# Reshaping a nanobody against a ferritin/DPS domain protein

The target was a ferritin/DPS protein domain-containing protein.

Target sequence: MATEFKDEINSNKPAAIFALMLLHEVTNAHLLHWATNSFSKHEALGEFYDSLNDKADAYVEAYMGKYGQLKIDGYPEVYSLPNTDEVAHLEDFSNNVKKVRGMLPQDSELNNLVDEIADLIDGTLYKLRFLK

Starting nanobody, numbered sequentially rather than by an antibody scheme: QVQLQESGGGLVQAGGSLRLSCAASGSSSTFDVMDWDRQAPGKQRELVATITRSLKANYADSVKGRFTISRDNAKNTVYLQMNSLKPEDTAVYYCNAMQLYLGGYPKNYWGQGTQVTVSS

Folding the sequences together gives this model.
Amino acid sequence: MATEFKDEINSNKPAAIFALMLLHEVTNAHLLHWATNSFSKHEALGEFYDSLNDKADAYVEAYMGKYGQLKIDGYPEVYSLPNTDEVAHLEDFSNNVKKVRGMLPQDSELNNLVDEIADLIDGTLYKLRFLK
Amino acid sequence: QVQLQESGGGLVQAGGSLRLSCAASGSSSTFDVMDWDRQAPGKQRELVATITRSLKANYADSVKGRFTISRDNAKNTVYLQMNSLKPEDTAVYYCNAMQLYLGGYPKNYWGQGTQVTVSS
């Protein structure tokens, strides 16, 4: 089980990894949304994880439409708890998206969907940094 | 434990060249992505160039055509050849190695940084 699962992941399933990274982030942003005492951060993070969930679904479904069903046949890692500094957390997530997207198919319509995720991150960082 | 060590920074005149190296130790596995980031004083850290284990490279627009990233998977080492340097390239340059894990949240390992200063 563990060997077969690792071989499939290691055999270059970057879209499956990206999908799990996005869903992991939806949960982390939800946790930050609950943890904050700031009303403005609470609202920004709430909008963020809702929108991210929708954009993750849009990407994965478009990907599967072009390339077939994603296969994730193993046990996920435990969740990594988020950095309680919300700006630092989203900056890290932004960097991870930038690094992982180079491993995804470069079809323009898929890249547009990743651009929408990048845009969502940037808009949320604006809210977290500047709005009270 | 994984450790990254950058080298090759320094002072150079505009138009000059430098080659940065970053060696990773403490891992027997090839990293999925290695990259160079930079941070100038008072600015946010920016991604400069990435390279995958299959040697696919991507560049920030500000450095395209002037910088070349490469890697040696056997040595777990990434390089940045910086040509036609401009004062705007002055920054601390950081190496990063990214390992993808089951569960989808990547693990990133950062170096301590090396200073690049480009004089006019």

Every structure and every change in binding described here was a computed prediction, not a measurement.

## The target's Gly102 backbone and Met21 helix

The first variant carried Lys56→Arg in CDR2, where the lysine had hydrogen-bonded to the backbone of the target's Gly102. It scored above the starting design and became the parent, the design on which further swaps were made.

Arg56 kept that bond, reached the backbone of the target's Leu104 as well, and lay against Gly102 and Gln106. The binder's Thr52 also settled against Gly102. Arginine's broad guanidinium group can donate hydrogen bonds in several directions, which probably suited this exposed stretch of backbone.

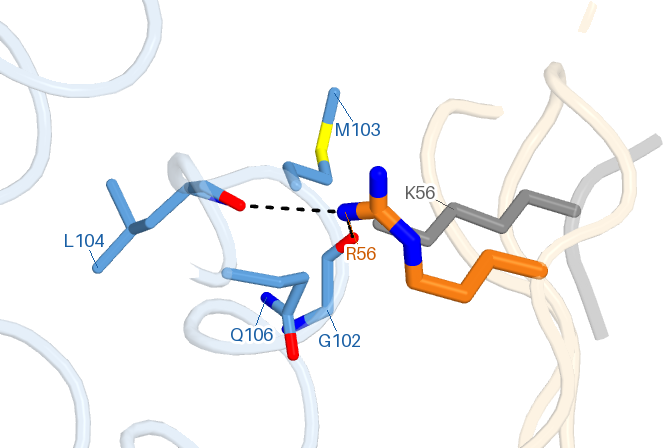
Lys56→Arg beside the target's Gly102, Leu104 and Gln106, with the old side chain in gray, the new one in orange and target residues in blue. In every panel, a dashed line is a polar contact in that particular model; the text counts only contacts that most of the models share.

Next came Asp35→Glu/Arg56→Leu. In CDR1, Asp35 had formed a salt bridge with the target's Lys99, while Arg56 had held the backbone of Gly102 and Leu104. The pair scored far below the parent.

Glu35 preserved the salt bridge, but Leu56 only grazed Gly102. A leucine side chain cannot form hydrogen bonds, so their loss was a likely cause, although the longer acid at position 35 may have contributed.

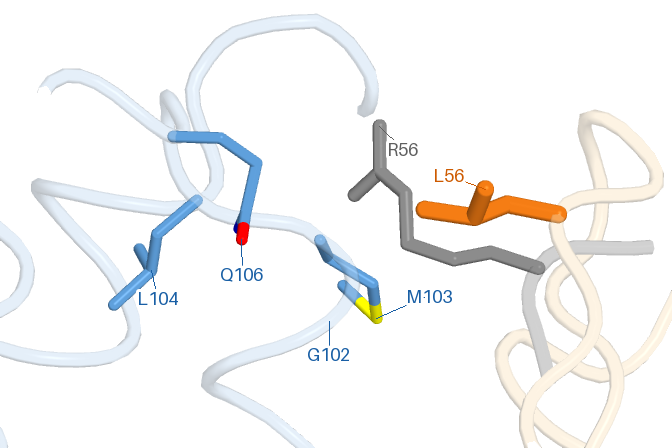
Arg56→Leu near the target's Gly102, Leu104 and Gln106.

In CDR3, Tyr105→Gln replaced a ring that rested on the target's Met21 and His24 and hydrogen-bonded to Glu25. The variant scored about level with the parent, and the swap was not kept. Gln105 gave up those contacts for a hydrogen bond to the Met21 backbone, apparently an even trade.

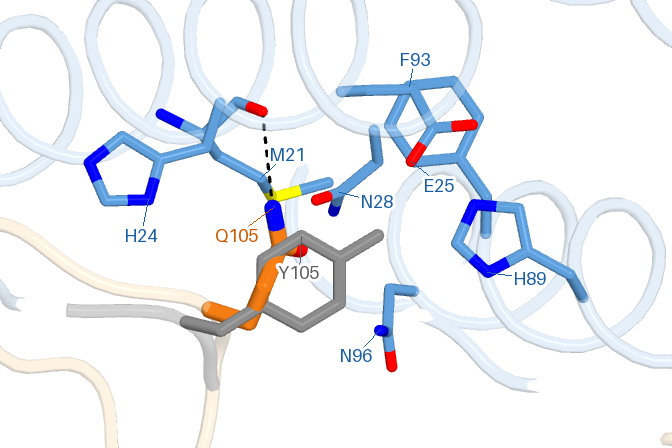
Tyr105→Gln among the target's Met21, His24 and Glu25.

## The target's Lys99 to Gln106 stretch

Thr52→Leu/Met98→Val changed two packing residues. Thr52 in CDR2 had sat against the target's Gly102 and Met103, and Met98 in CDR3 against Lys99 and Val100. This variant fell far below the parent, and no reliable binding pose emerged.

Leucine may have crowded the space that threonine filled, or valine may have lacked methionine's reach. With both changed and no trustworthy structure, the blame could not be divided.

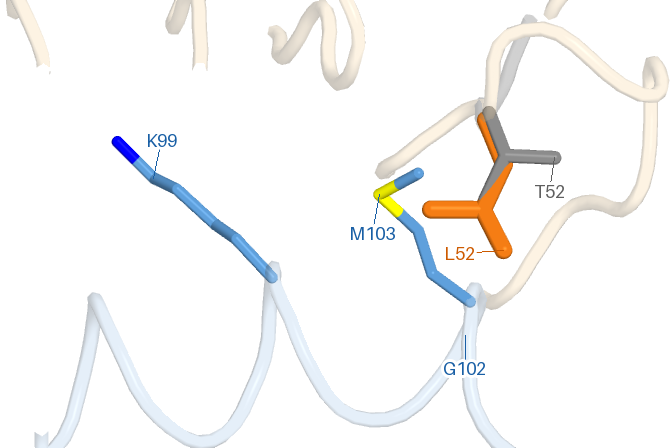
Thr52→Leu, laid onto the parent's pose, near the target's Lys99, Gly102 and Met103.

Thr52→Met then altered that CDR2 contact with the target's Gly102 and Met103 by itself. It scored below the parent.

Met52 still touched both residues, but other contacts disappeared: the binder's Asp32 left Met103, Val33 left Lys99, and Asn108 lost its hydrogen bond to Lys99. The longer side chain probably pushed the surrounding loops out of their fit.

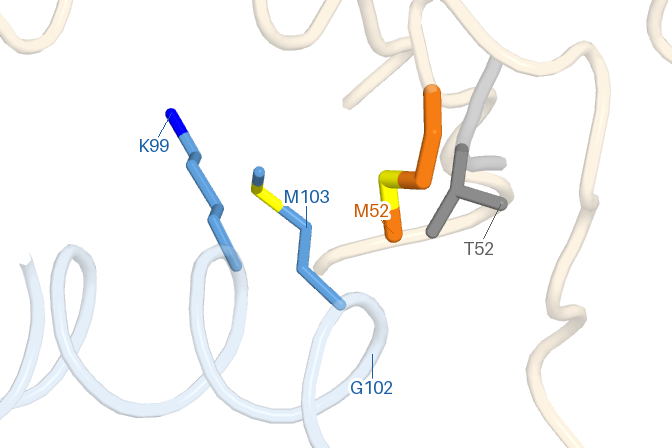
Thr52→Met beside the target's Lys99, Gly102 and Met103.

Asn96→Glu put a negative charge on a CDR3 residue that had hydrogen-bonded to the target's Lys99. The result came in below the parent.

Glu96 did form a salt bridge with Lys99, while the binder's Asn108 lost its bond to that lysine. Asp35 already supplied a countercharge, so another acid nearby may have brought more repulsion and desolvation cost than attraction.

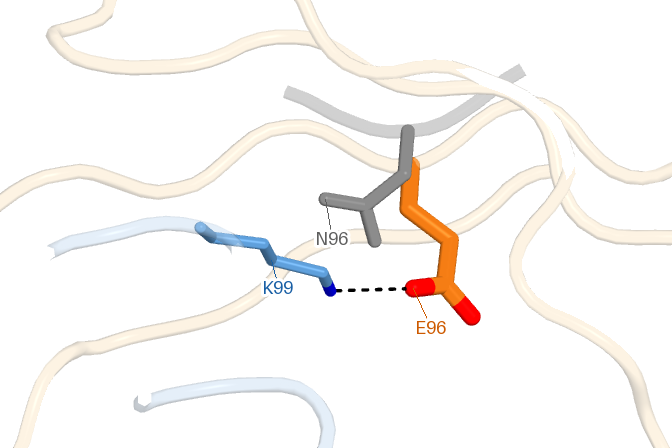
Asn96→Glu next to the target's Lys99.

Arg56→Gly removed the side chain that bonded to the target's Gly102 and Leu104 backbone and leaned on Gln106. This variant scored below the parent too.

Gly56 made no lasting contact with the target. Because this swap came alone, it supported the idea that a long hydrogen-bond donor at position 56 helped predicted binding.

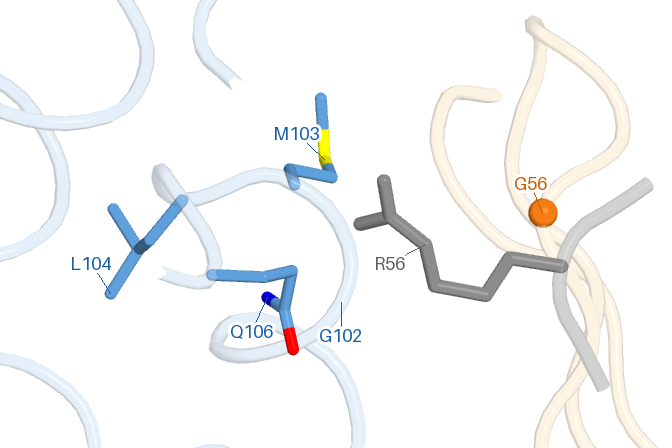
Arg56→Gly near the target's Gly102, Leu104 and Gln106.

## The CDR3 tip and the target's central patch

Leu102→Asn/Tyr105→Gln made the tip of CDR3 more polar. The binder's Leu102 had packed against the target's Ile17 and Leu20, while Tyr105 had contacted Met21, His24 and Glu25. Together the swaps scored above the parent, and both were carried forward.

Gln105 now lay against His24 and hydrogen-bonded to it. Asn102 only brushed the target's Lys13, Ile17, Leu20, Asp73 and Gly74. Since Gln105 alone had made little difference, the gain seemed to need Asn102, by itself or in combination. Its faint contacts did not explain why.

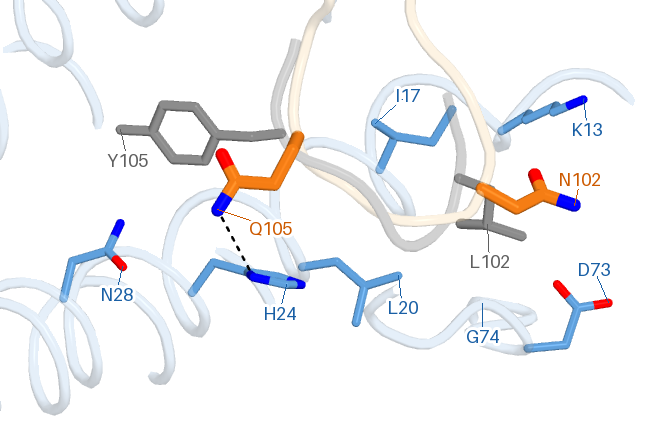
Leu102→Asn/Tyr105→Gln with the target's Lys13, Ile17, Leu20, His24, Asp73 and Gly74.

The next variant was Val33→Trp/Leu100→Ile. Val33 in CDR1 had nestled against the target's Lys99 and Met103, and Leu100 in CDR3 against Ile17 and Met103. It landed far below the parent, without a credible model of the complex.

Tryptophan was plausibly too large for a space that fitted valine. Isoleucine branches closer to the backbone than leucine, however, and could also have disturbed CDR3.

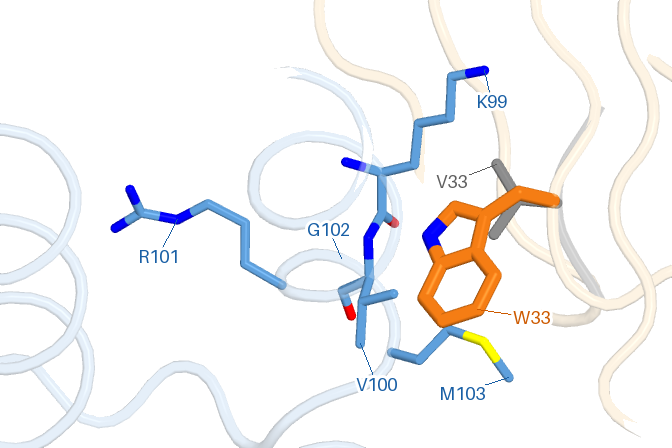
Val33→Trp, laid onto the parent's pose, beside the target's Lys99 through Met103.

Thr50→Arg/Asn58→Phe enlarged two CDR2 residues that had only skimmed the target, at Lys99 and Gly102 respectively. The pair scored far below the parent, and its placement on the target was uncertain.

Light contact need not mean spare room. Arg50 would also have brought a positive charge near the target's Lys98 and Lys99, though neither swap was tested separately.

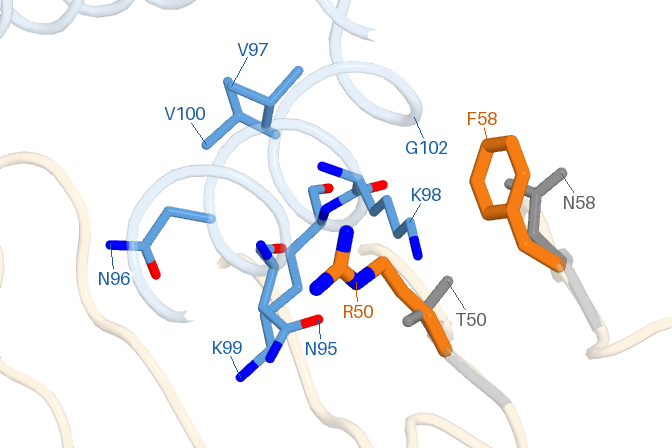
Thr50→Arg/Asn58→Phe, laid onto the parent's pose, along the target's Asn95 to Val100 and Gly102.

Gly104→Arg added a side chain where CDR3 passed lightly over the target's Ile17, Leu20 and Met21. That put the variant below the parent.

The pose shifted, Arg104 found no stable partner, and the binder's Gln105 stopped packing against His24. Glycine may have allowed a close approach or a backbone turn that arginine could not match.

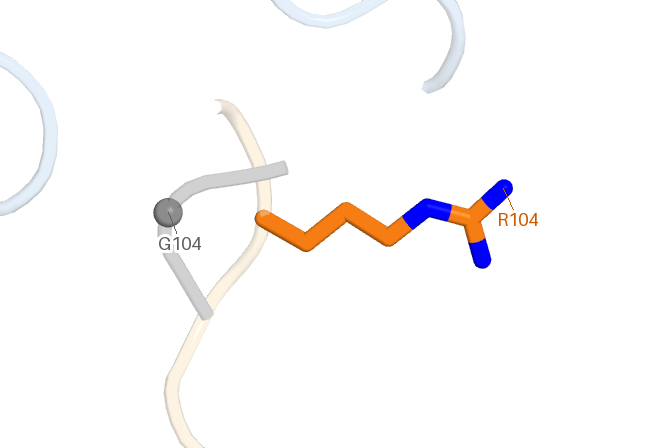
Gly104→Arg, with the parent laid onto the variant's pose and no target residue near enough to be drawn.

Thr30→Ile/Asn102→Tyr paired a CDR1 position that had no persistent target contact with the CDR3 residue that brushed the target's Lys13, Ile17, Leu20, Asp73 and Gly74. This variant scored above the parent and took its place.

Ile30 stayed clear of the target, whereas Tyr102 packed against Lys13, Ile17 and Leu20. The binder's Arg53 gained contact with Met103, and Gln105 lost its packing on His24 but gained a bond to the Met21 backbone. Tyrosine's ring can cover nonpolar side chains while its hydroxyl tolerates polar surroundings. That made it the likelier contributor, although an indirect effect of Ile30 remained possible.

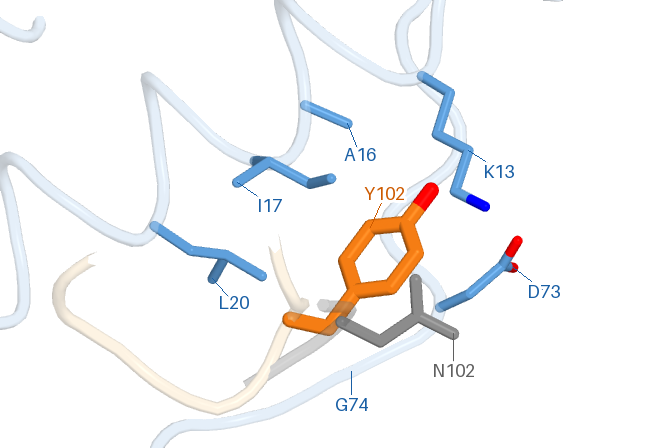
Asn102→Tyr beside the target's Lys13, Ile17 and Leu20.

## CDR1 and its neighbors at the target's Met103

Asp32→Trp replaced a small acidic residue that rested against the target's Met103. The variant dropped far below the parent and yielded no dependable pose.

Aromatic rings often pair well with methionine, but this one may have been too bulky for a spot already surrounded by binder residues. Losing aspartate could also have changed the shape of CDR1.

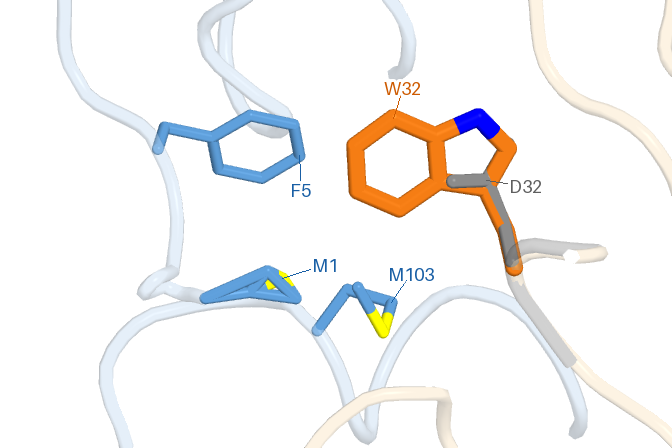
Asp32→Trp near the target's Met1, Phe5 and Met103.

Val33→Ile/Gly104→Arg combined a small enlargement against the target's Lys99 and Met103 with a large one at the glycine, which now grazed Met21 and His24. It scored far below the parent.

Ile33 kept valine's partners, while Arg104 made only glancing contact with the target's Pro76 and Ser80. The binder's Met98 traded Val100 for Asn96, Arg53 left Met103, and framework residue Gln44 lost its hydrogen bond to Glu91. Arg104 had already hurt an earlier parent and was a reasonable suspect, but Ile33 may have added to the damage.

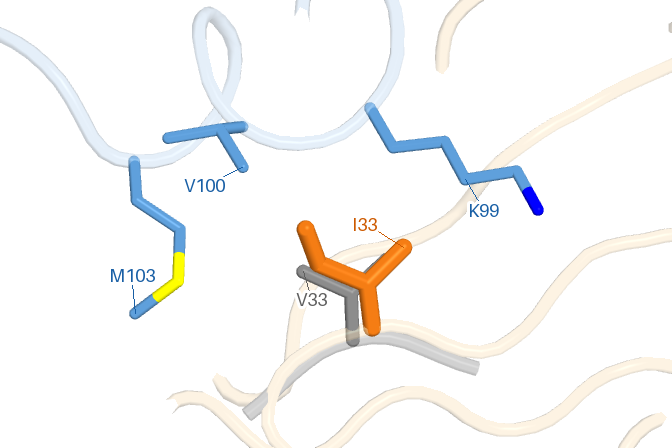
Val33→Ile against the target's Lys99, Val100 and Met103.

Asp35→Asn/Thr52→Ser removed the charge that paired with the target's Lys99 and trimmed a methyl group from the residue touching Gly102 and Met103. The variant scored below the parent.

Asn35 stayed against Lys99 without a salt bridge, and Ser52 hardly reached Met103. The binder's Arg53 also lost Met103, and Leu100 lost Val100. Weaker charge pairing and looser packing could each have contributed.

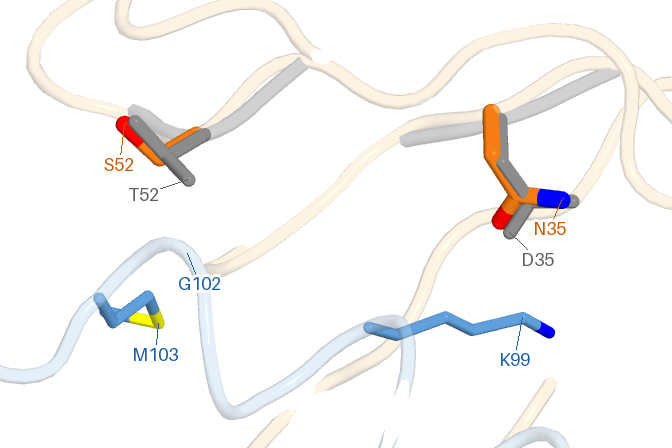
Asp35→Asn/Thr52→Ser beside the target's Lys99, Gly102 and Met103.

## The interface as a whole

The best design carried Thr30→Ile/Lys56→Arg/Leu102→Tyr/Tyr105→Gln. It scored far above the starting nanobody, and its interface was predicted with confidence.

Final sequence: QVQLQESGGGLVQAGGSLRLSCAASGSSSIFDVMDWDRQAPGKQRELVATITRSLRANYADSVKGRFTISRDNAKNTVYLQMNSLKPEDTAVYYCNAMQLYYGGQPKNYWGQGTQVTVSS

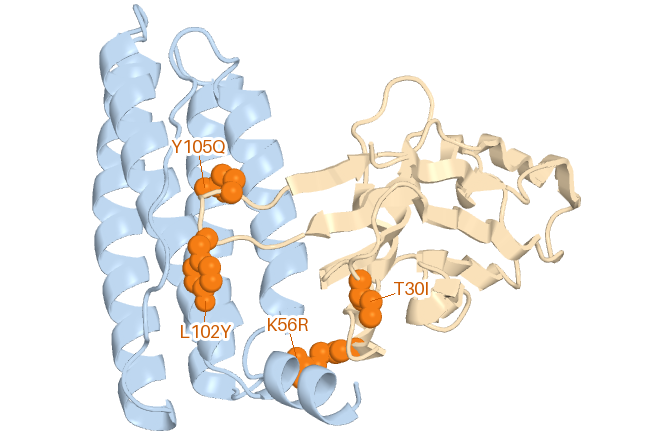
The final complex, with the target in pale blue, the binder in pale orange and the side chains that differ from the start as orange spheres.

The predictions favored a close fit around the target's Lys99 and Met103. Lys99 was best served by the binder's short, acidic Asp35 and neutral Asn96, with Val33 and Met98 alongside. Met103 lay against Asp32, Val33, Thr52 and Arg53, and threonine's modest size appeared to suit position 52. The backbone of the target's Gly102 and Leu104 favored a long hydrogen-bond donor at position 56, with arginine the best of those tried.

In CDR3, the preferred design placed Leu100 against the target's Ile17 and Val100, and aromatic Tyr102 over Lys13, Ile17 and Leu20. It kept glycine at 104 and a polar Gln105 bonded to Met21 and His24, though that glutamine showed no benefit alone.

The predictions argued against bulky residues at binder positions 32 and 52, an extra acid at 96, arginine at 104 and removing the side chain at 56. On the weaker evidence of paired swaps, they also discouraged enlarging positions 33, 50 and 58 or neutralizing Asp35.